The target is a glutaredoxin domain, a small fold whose family uses a Cys-X-X-Cys motif in thiol-disulfide chemistry. Every structure and every binding outcome described here was computed, and none was measured.

Target sequence: MVKIYSTDWCPWCVKAKKYFDSKNIEFTELIVADDKENREEVFKVSGQRSVPVIDINGEIVVGFDREKIDKVLKL

The site includes that motif's edge. The target's T7, D8, W9 and C10 form a loop leading into a helix at P11 and W12. Beside it lie a loop with V32, A33 and D34, a helix presenting K36, R39 and V42, and a loop running from Q48 to V51. The surface is therefore mixed: an exposed tryptophan, nonpolar patches, an acidic spot at D8 and D34, and a basic one at K36, R39 and R49.

The binder is a 90-residue helical miniprotein, and this was the first parent sequence.

Starting binder sequence: GNNPNKKISKSKLQPIVESMKNDIKKEIGSEDKLWLLDAFLGQDVEEYSVEQVRKFIRSIERDIKRDLSEEERKLVQKYVDALKEILEKN

Co-folded model of the target and the binder:
């Protein structure tokens, strides 16, 4: 299961979502802008007030780190 | 203009967002209200599209101004207006 913590104005979030779409990888988007619980969760799992933060089956990738994402997804 | 590929330099936006952050910190004192501003300032980019800036402004209007007093909203609104002026010139 892929979760992406994002905002709709975030350039790197847009790039991450386009990448997942291009690989036909389904993801759940968790918007931080309108949900304090999502903001709290991002800080808990990443230690940062930042987006995107990508959770791949419990493995946390901070930012759109394509190399790390590919490794975790075995692409 | 209505050019979706139009870009706005982060350097034009950054001083306004930093000043907003400072005022929220001093006058409102809410760490959670700083979250979206920190996320914006921390993006490793040199520019944003006009549409991305418009969406950021909507996030401020919807999510940061929530639960603020009228005086606190006026404080934030001046920065929102400054950002909107940059959009209108593009």
């Amino acid at each position: 299961m892929v979760k992406i913590y994002s905002t709709d104005w975030c350039p790197w979030c847009v790039k991450a979502k386009k990448y997942f779409d291009s690989k036909n990888i389904e993801f759940t988007e968790l918007i931080v802008a309108d949900d304090k619980e999502n903001r709290e969760e991002v800080f808990k799992v990443s230690g940062q007030r930042s987006v995107p933060v990508i959770d791949i089956n419990g493995e946390i990738v901070v930012g759109f780190d394509r190399e790390k994402i590919d490794k975790v997804l075995k692409l | 203009g209505n050019n979706p590929n139009k870009k706005i330099s982060k350097s034009k936006l950054q001083p306004i967002v930093e000043s907003m952050k400072n005022d929220i910190k001093k006058e409102i004192g809410s760490e959670d209200k700083l979250w979206l501003l920190d996320a914006f300032l921390g993006q490793d980019v040199e520019e944003y599209s006009v549409e991305q800036v418009r969406k950021f402004i909507r996030s401020i209007e919807r999510d940061i101004k929530r639960d603020l007093s009228e005086e606190e909203r006026k404080l934030v609104q001046k920065y929102v207006d400054a950002l909107k002026e940059i959009l209108e010139k593009n």

In its modelled complex, binder helix 2 supplied W35, which covered the target's V32, R39, V42 and R49 to V51. Binder acids E31 and D38 paired with target R49, and D32 with R39. Binder A39, F40, Q43, Q52, K55 and F56 surrounded target W9.

## Round 1: A39->L/R62->N

This round changed A39->L in binder helix 2 and R62->N in helix 3. Predicted binding was weaker, so the parent sequence stayed. A39 had touched target W9; L39 kept that contact and added S50 and V51. N62 had only a slight contact with D34. Meanwhile binder W35 lost V32, S50 and V51, although Y48 gained W9 and D63 gained a salt bridge with R39. The larger leucine may have displaced W35 from part of its surface.

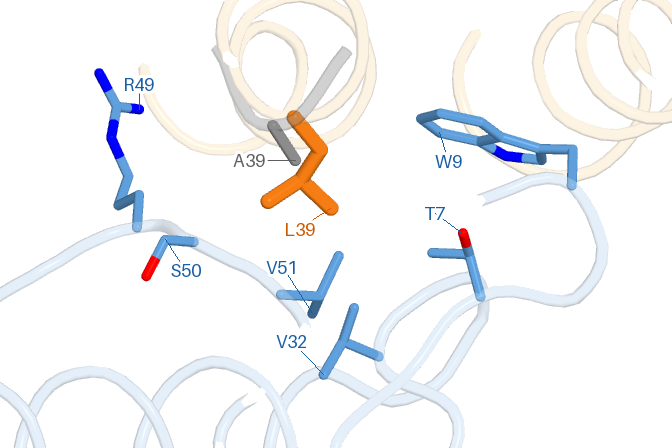
Close-up of A39->L, with the old side chain in gray, the new one in orange and target residues T7, W9, V32, R49, S50 and V51 in blue. These views use one predicted model apiece and draw its polar contacts as dashes; only those that persist from model to model count as bonds in the text.

## Round 2: L34->A/F40->K

Both changes, L34->A and F40->K, fell in binder helix 2. The variant scored far below the parent sequence, which was kept, and the prediction did not settle on a reliable docked arrangement. In the parent, L34 had only grazed target R49, while F40 lay against W9. A likely contributor is the replacement of an aromatic ring by a charged lysine beside that tryptophan.

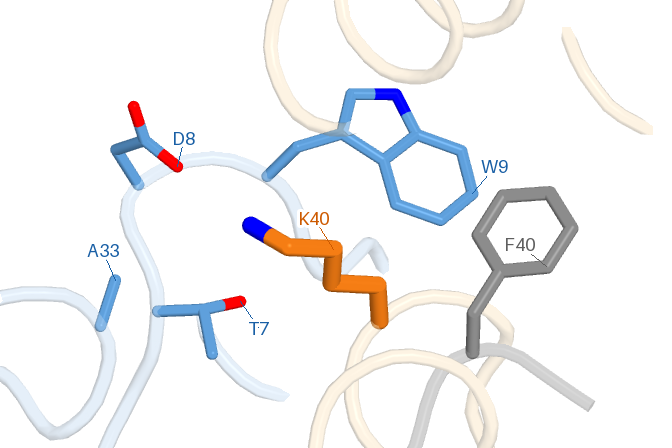
Close-up of F40->K with target residues T7, D8, W9 and A33.

## Round 3: D38->N/Q43->N/S59->N

Three binder residues became asparagine: D38 in helix 2, Q43 in the following loop and S59 in helix 3. Computed binding went down sharply, without a dependable pose, and the parent sequence stood. Before the changes, D38 held a salt bridge with target R49. Q43 touched W9, C10 and P11 and its side chain hydrogen-bonded to the backbone of V51, while S59 made only light contacts. Neutral N38 could not have kept the ionic pairing with R49, which may explain part of the drop.

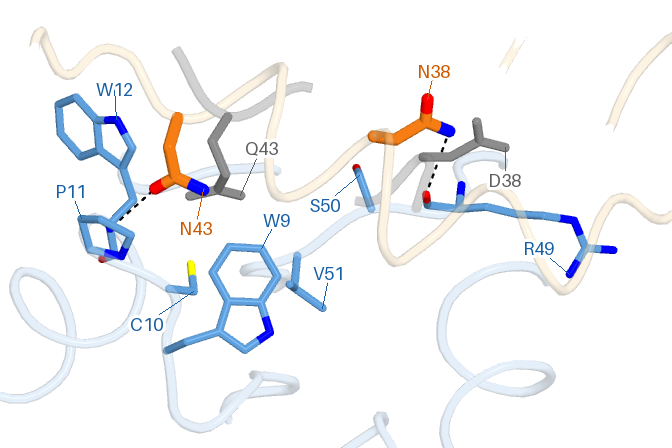
Close-up of Q43->N and D38->N with target residues W9, C10, P11, W12, R49, S50 and V51.

## Round 4: Q43->I/K55->L

Here the binder's loop residue Q43 became isoleucine and K55 in helix 3 became leucine. Predicted binding was essentially unchanged, and the parent sequence was retained. I43 still touched target W9 and C10 but gave up P11 and the hydrogen bond to V51. L55 kept the contacts K55 had made with D8 and W9. Elsewhere, binder S59 gained a hydrogen bond with W9 as A39 lost its contact there. These gains and losses may have roughly balanced.

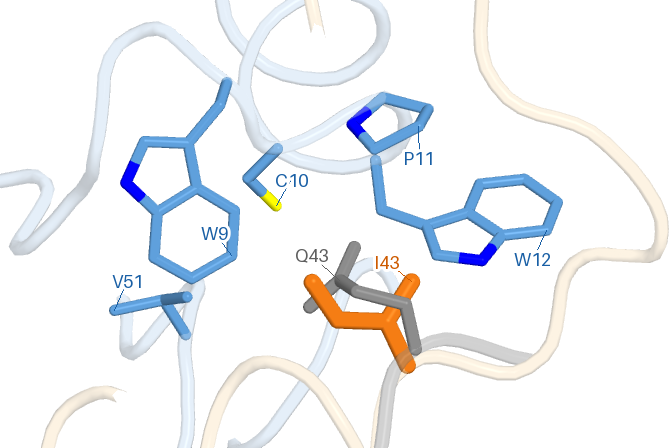
Close-up of Q43->I with target residues W9, C10, P11, W12 and V51.

## Round 5: D32->W/A39->Y/D63->K

D32->W and A39->Y altered binder helix 2, and D63->K altered helix 3. The combination was predicted to weaken binding greatly, with no trustworthy pose, so it was not carried forward. In the parent sequence, D32 touched target K36 and formed a salt bridge with R39, A39 met W9, and D63 lay against A33 and D34. Tryptophan at 32 has no negative charge to offer the basic K36 and R39, a probable part of the cost.

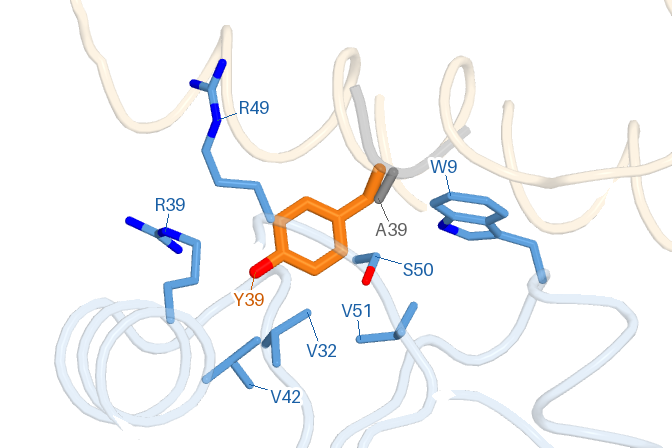
Close-up of A39->Y with target residues W9, V32, R39, V42, R49, S50 and V51.

## Round 6: D44->E/S59->Y

The binder's D44, in the loop after helix 2, became glutamate, and S59 in helix 3 became tyrosine. This variant scored below the parent sequence, which remained in place. Residue 44 kept its backbone hydrogen bond to target W12, and Y59 settled against A33. Q43 also gained a hydrogen bond to the backbone of W12. However, E31 and D38 both lost their salt bridges with R49, and D32 lost K36. Fewer charge pairs on the basic side of the site may account for the decline.

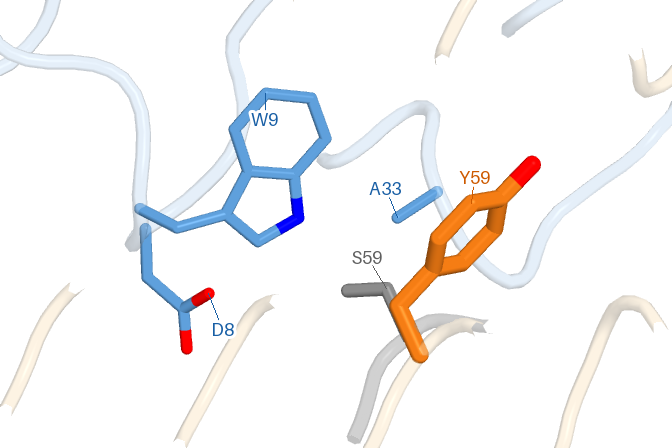
Close-up of S59->Y with target residues D8, W9 and A33.

## Round 7: D32->E/Q52->E

Two binder positions became glutamate, D32 in helix 2 and Q52 in helix 3. Predicted binding was weaker, and the parent sequence was kept. E32 preserved both the contact with target K36 and the salt bridge with R39. E52 kept P11 but lost W9, while E31 gained contact with R49. A charged side chain may suit the neighborhood of W9 less well than glutamine's neutral one, though the two changes were not separated.

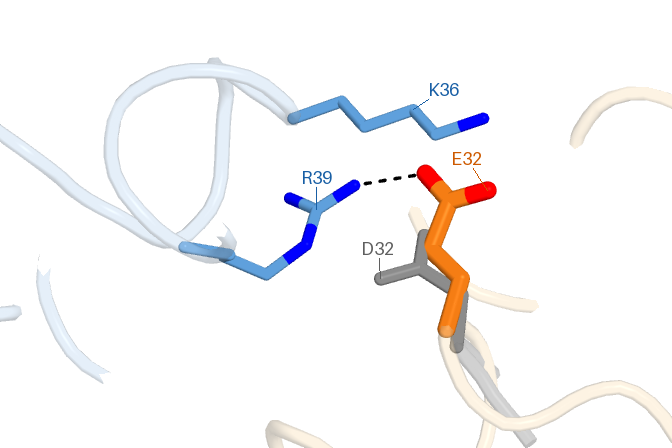
Close-up of D32->E with target residues K36 and R39.

## Round 8: W35->N/Q43->V/K55->H

This round combined W35->N in binder helix 2, Q43->V in the loop and K55->H in helix 3. Computed binding fell by a large margin and no reliable pose emerged, leaving the parent sequence as it was. W35 had been the broadest contact, spanning target V32, R39, V42, R49, S50 and V51. Asparagine is much smaller and polar, so the loss of that nonpolar coverage is a plausible cause.

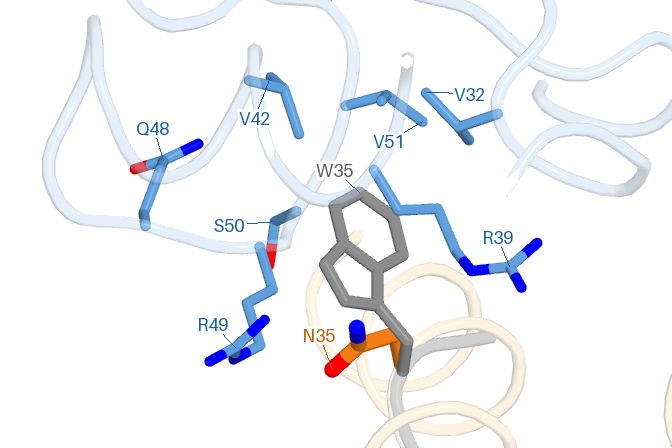
Close-up of W35->N with target residues V32, R39, V42, Q48, R49, S50 and V51.

## Round 9: F40->L/F56->M/D63->Y

The binder changes were F40->L in helix 2, with F56->M and D63->Y in helix 3. The result was far weaker predicted binding and an unreliable pose; the parent sequence went on unchanged. F40 and F56 had both contacted target W9, and D63 had touched A33 and D34. Removing two aromatic rings from around a tryptophan may have hurt, though the role of D63->Y cannot be told apart.

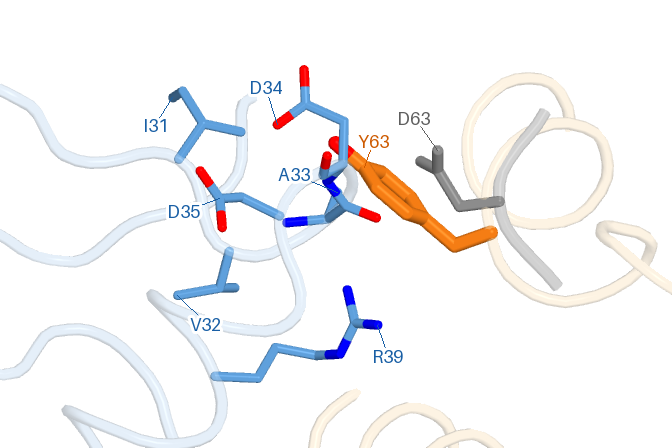
Close-up of D63->Y, with the variant laid onto the earlier design's pose, and target residues I31, V32, A33, D34, D35 and R39.

## Round 10: D32->N/D44->F/K55->E

D32->N in binder helix 2 was joined by D44->F in the loop and K55->E in helix 3. The variant scored far below the parent sequence, again without a dependable pose, and was dropped. D32 had paired with target R39, D44 had used its backbone to hydrogen-bond W12, and K55 had rested on D8 and W9. Glutamate at 55 would bring a negative charge near acidic D8, which may have contributed.

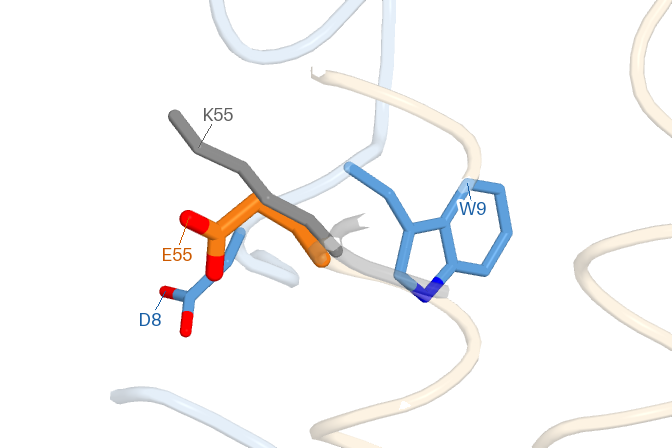
Close-up of K55->E with target residues D8 and W9.

## Round 11: F40->I/F56->L

Binder F40 and F56, both facing target W9, became isoleucine and leucine. Together they were predicted to weaken binding greatly, and the parent sequence remained. Both new side chains still reached W9. Around them, L36 shifted from A33 to W9, and Q43 lost C10 and P11. Contact alone was evidently not enough; the aliphatic side chains may not replace the aromatic character of phenylalanine here.

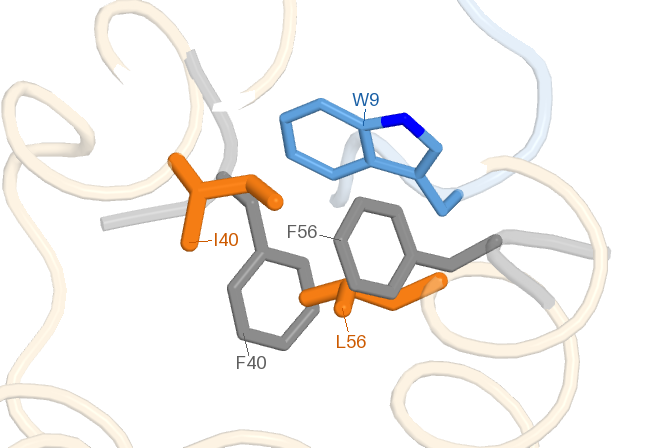
Close-up of F40->I and F56->L with target residue W9.

## Round 12: D32->I/A39->P/K55->I

The changes were D32->I and A39->P in binder helix 2 and K55->I in helix 3. Predicted binding was much weaker, so the parent sequence persisted. P39 touched target W9, R49 and V51, and I55 kept D8 and W9. New contacts included L36 with W9, a hydrogen bond from Q43 to the W12 backbone, and an R62 salt bridge with D34. Against these, Q43 lost W9 and D63 lost A33 and D34. I32 only skimmed R49, and its uncharged side chain could not replace the salt bridge with R39, a likely part of the penalty.

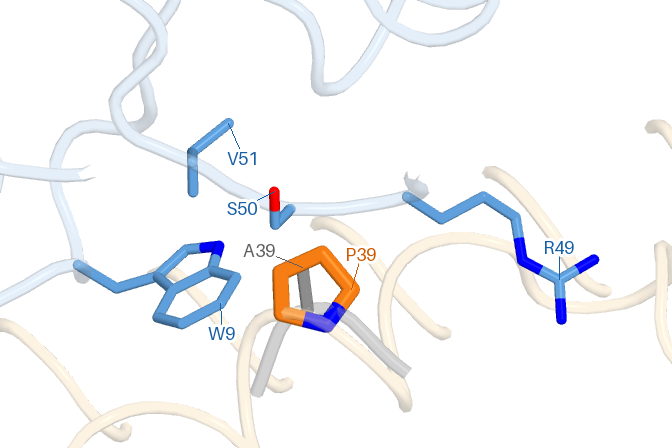
Close-up of A39->P with target residues W9, R49, S50 and V51.

## Round 13: Q43->L/K55->N/F56->I

Q43->L in the binder's loop came with K55->N and F56->I in helix 3. Computed binding dropped heavily, and the parent sequence was retained. L43 held target W9 and C10 but lost P11 and the hydrogen bond to V51. N55 kept its contacts and added a hydrogen bond to the backbone of D8. I56 still touched W9, while A39 no longer did. Losing the aromatic ring at 56 is a reasonable suspect, but not an isolated one.

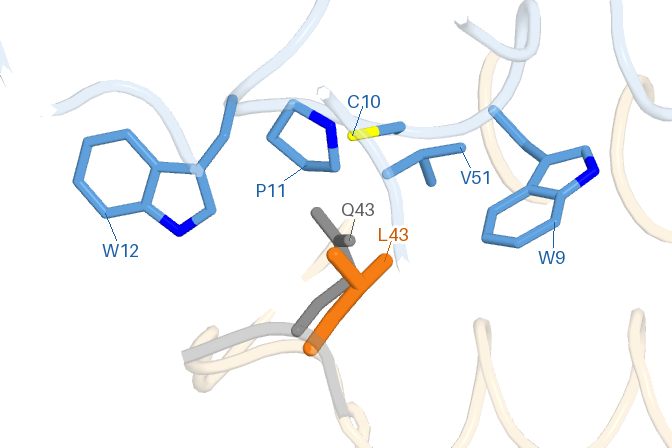
Close-up of Q43->L with target residues W9, C10, P11, W12 and V51.

## Round 14: W35->F/S59->D

Binder W35 in helix 2 became phenylalanine, and S59 in helix 3 became aspartate. Predicted binding was stronger, so this variant became the parent sequence. F35 kept target V32, R39, V42 and R49 while releasing S50 and V51. D59 hydrogen-bonded with W9 and touched A33, despite lying near the like-charged D8. The backbones of A39 and R49 became hydrogen-bonded, Q43 added a bond to the W12 backbone, and R58 formed a salt bridge with D8. A39 and Q43 lost W9, and D63 lost A33. The added polar and ionic contacts may outweigh those losses, but credit cannot be split between the changes.

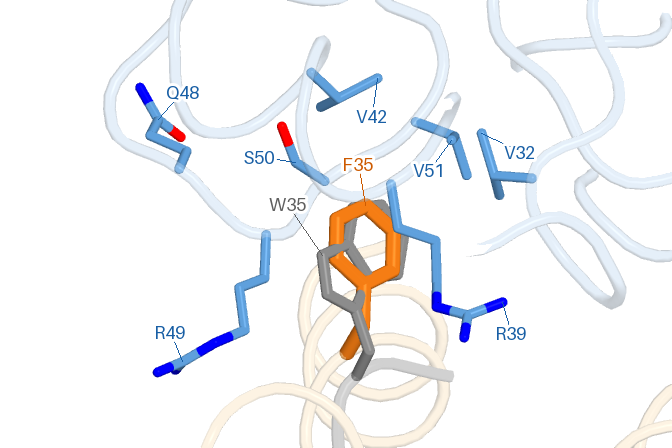
Close-up of W35->F with target residues V32, R39, V42, Q48, R49, S50 and V51.

## Round 15: N3->S/K55->L

N3->S lay in a binder loop away from the target, and K55->L in helix 3. Binding was predicted to be about the same, and the parent sequence was left alone. Neither N3 nor S3 made a lasting contact. L55 again kept target D8 and W9, suggesting that a nonpolar side chain of similar reach can serve there without lysine's charge.

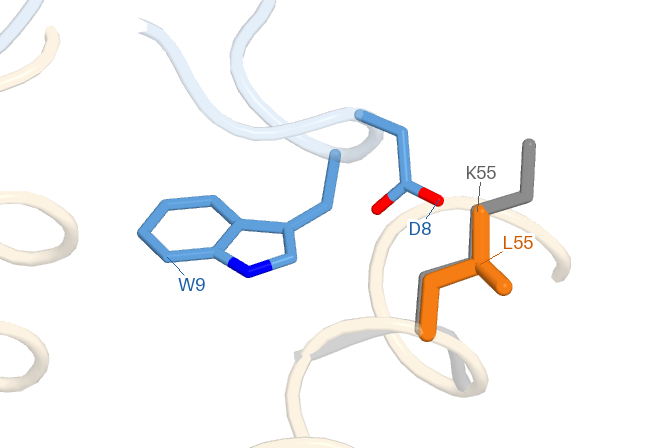
Close-up of K55->L with target residues D8 and W9.

## Round 16: Q43->Y/F56->I/R58->K

This round changed Q43->Y in the binder's loop, and F56->I and R58->K in helix 3. The variant scored far below the parent sequence, which was kept, and its pose was not reliable. Q43 had touched target C10 and P11 and hydrogen-bonded to the backbones of W12 and V51; F56 had met W9, and R58 had paired with D8. Loss of the aromatic ring facing W9 may again have contributed.

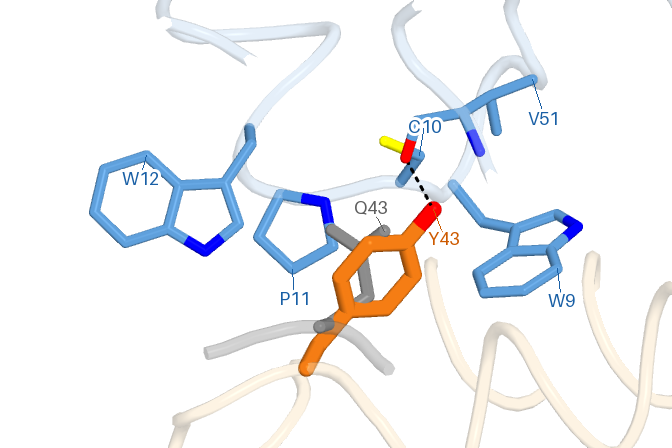
Close-up of Q43->Y with target residues W9, C10, P11, W12 and V51.

## Round 17: F35->Y/D38->N

Both changes, F35->Y and D38->N, were in binder helix 2. Predicted binding was weaker, and the parent sequence held. Y35 kept all of F35's target contacts and gained S50, including a hydrogen bond to its backbone. N38, however, made only marginal contact with R49, and the backbone bond between A39 and R49 disappeared. The missing charge at 38 is the likelier explanation, though the tyrosine was not tested alone.

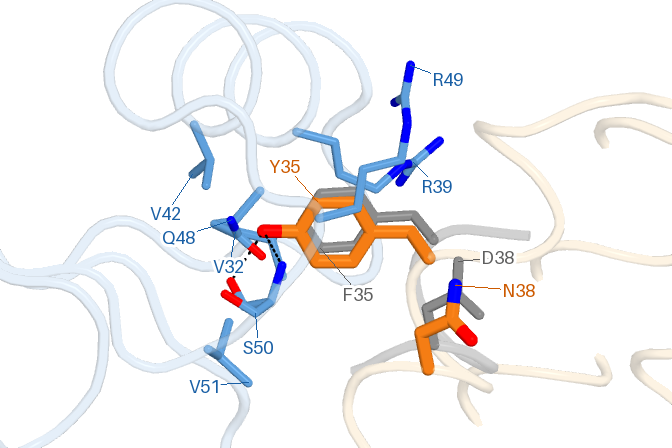
Close-up of F35->Y and D38->N with target residues V32, R39, V42, Q48, R49, S50 and V51.

## Round 18: D38->E/Q43->M/E72->Q

D38->E in binder helix 2 was combined with Q43->M in the loop and E72->Q in helix 4. Computed binding went up, and this variant replaced the parent sequence. E38 kept both the contact and the salt bridge with target R49. M43 gave up the side-chain hydrogen bonds but touched C10, P11, W12 and V51. Residue 72 had no lasting target contact before or after. Methionine's nonpolar side chain may suit the surface around C10 and P11, although the three changes were not separated.

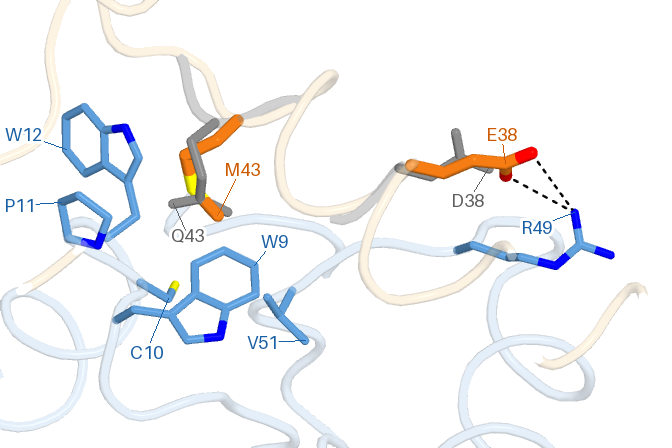
Close-up of Q43->M and D38->E with target residues W9, C10, P11, W12, R49 and V51.

## The final design

The round 18 variant was the best overall, with predicted binding far stronger than that of the starting design. It carried W35->F, D38->E, Q43->M, S59->D and E72->Q.

Final binder sequence: GNNPNKKISKSKLQPIVESMKNDIKKEIGSEDKLFLLEAFLGMDVEEYSVEQVRKFIRDIERDIKRDLSEEQRKLVQKYVDALKEILEKN

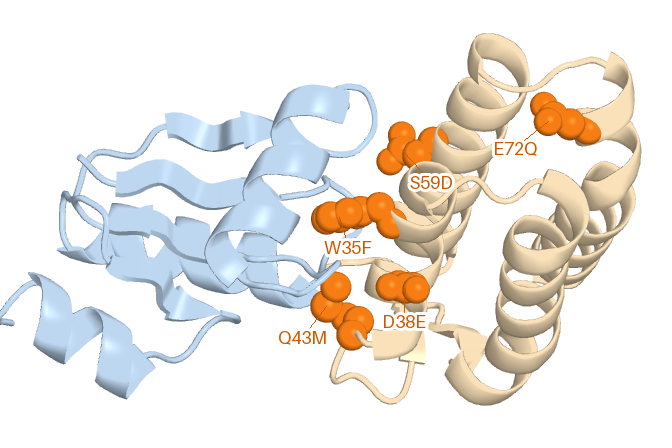
The whole final complex, with the target in pale blue, the binder in pale orange and the side chains that differ from the start as orange spheres.

## What this target wants from a binder

The predictions favored an aromatic, nonpolar side chain at binder position 35, over target V32, R39, V42 and R49. Phenylalanine was part of an improvement, while asparagine appeared in a much weaker variant. Phenylalanines at 40 and 56 were the best supported choice against W9: every variant that replaced either was far weaker, though always alongside other changes.

The basic side of the target favored binder acids. Position 38 needed a negative charge facing R49, and glutamate served in the final design. At 32, aspartate remained the safest choice for K36 and R39; glutamate kept the contacts, but in a weaker pair.

Position 43 favored a side chain that reaches C10 and P11. Glutamine worked, methionine came with an improvement, and isoleucine was tolerated; asparagine, valine, leucine and tyrosine appeared only in much weaker combinations. Position 55 accepted lysine or leucine, whereas glutamate carried a risk beside D8. Position 59 did best as aspartate, which hydrogen-bonded with W9, even with D8 nearby.

The predictions advised against enlarging A39, losing the acids that face R39 and R49, or trading the phenylalanines around W9 for aliphatic or charged residues. Because the changes were made in groups, these remain preferences to test one at a time.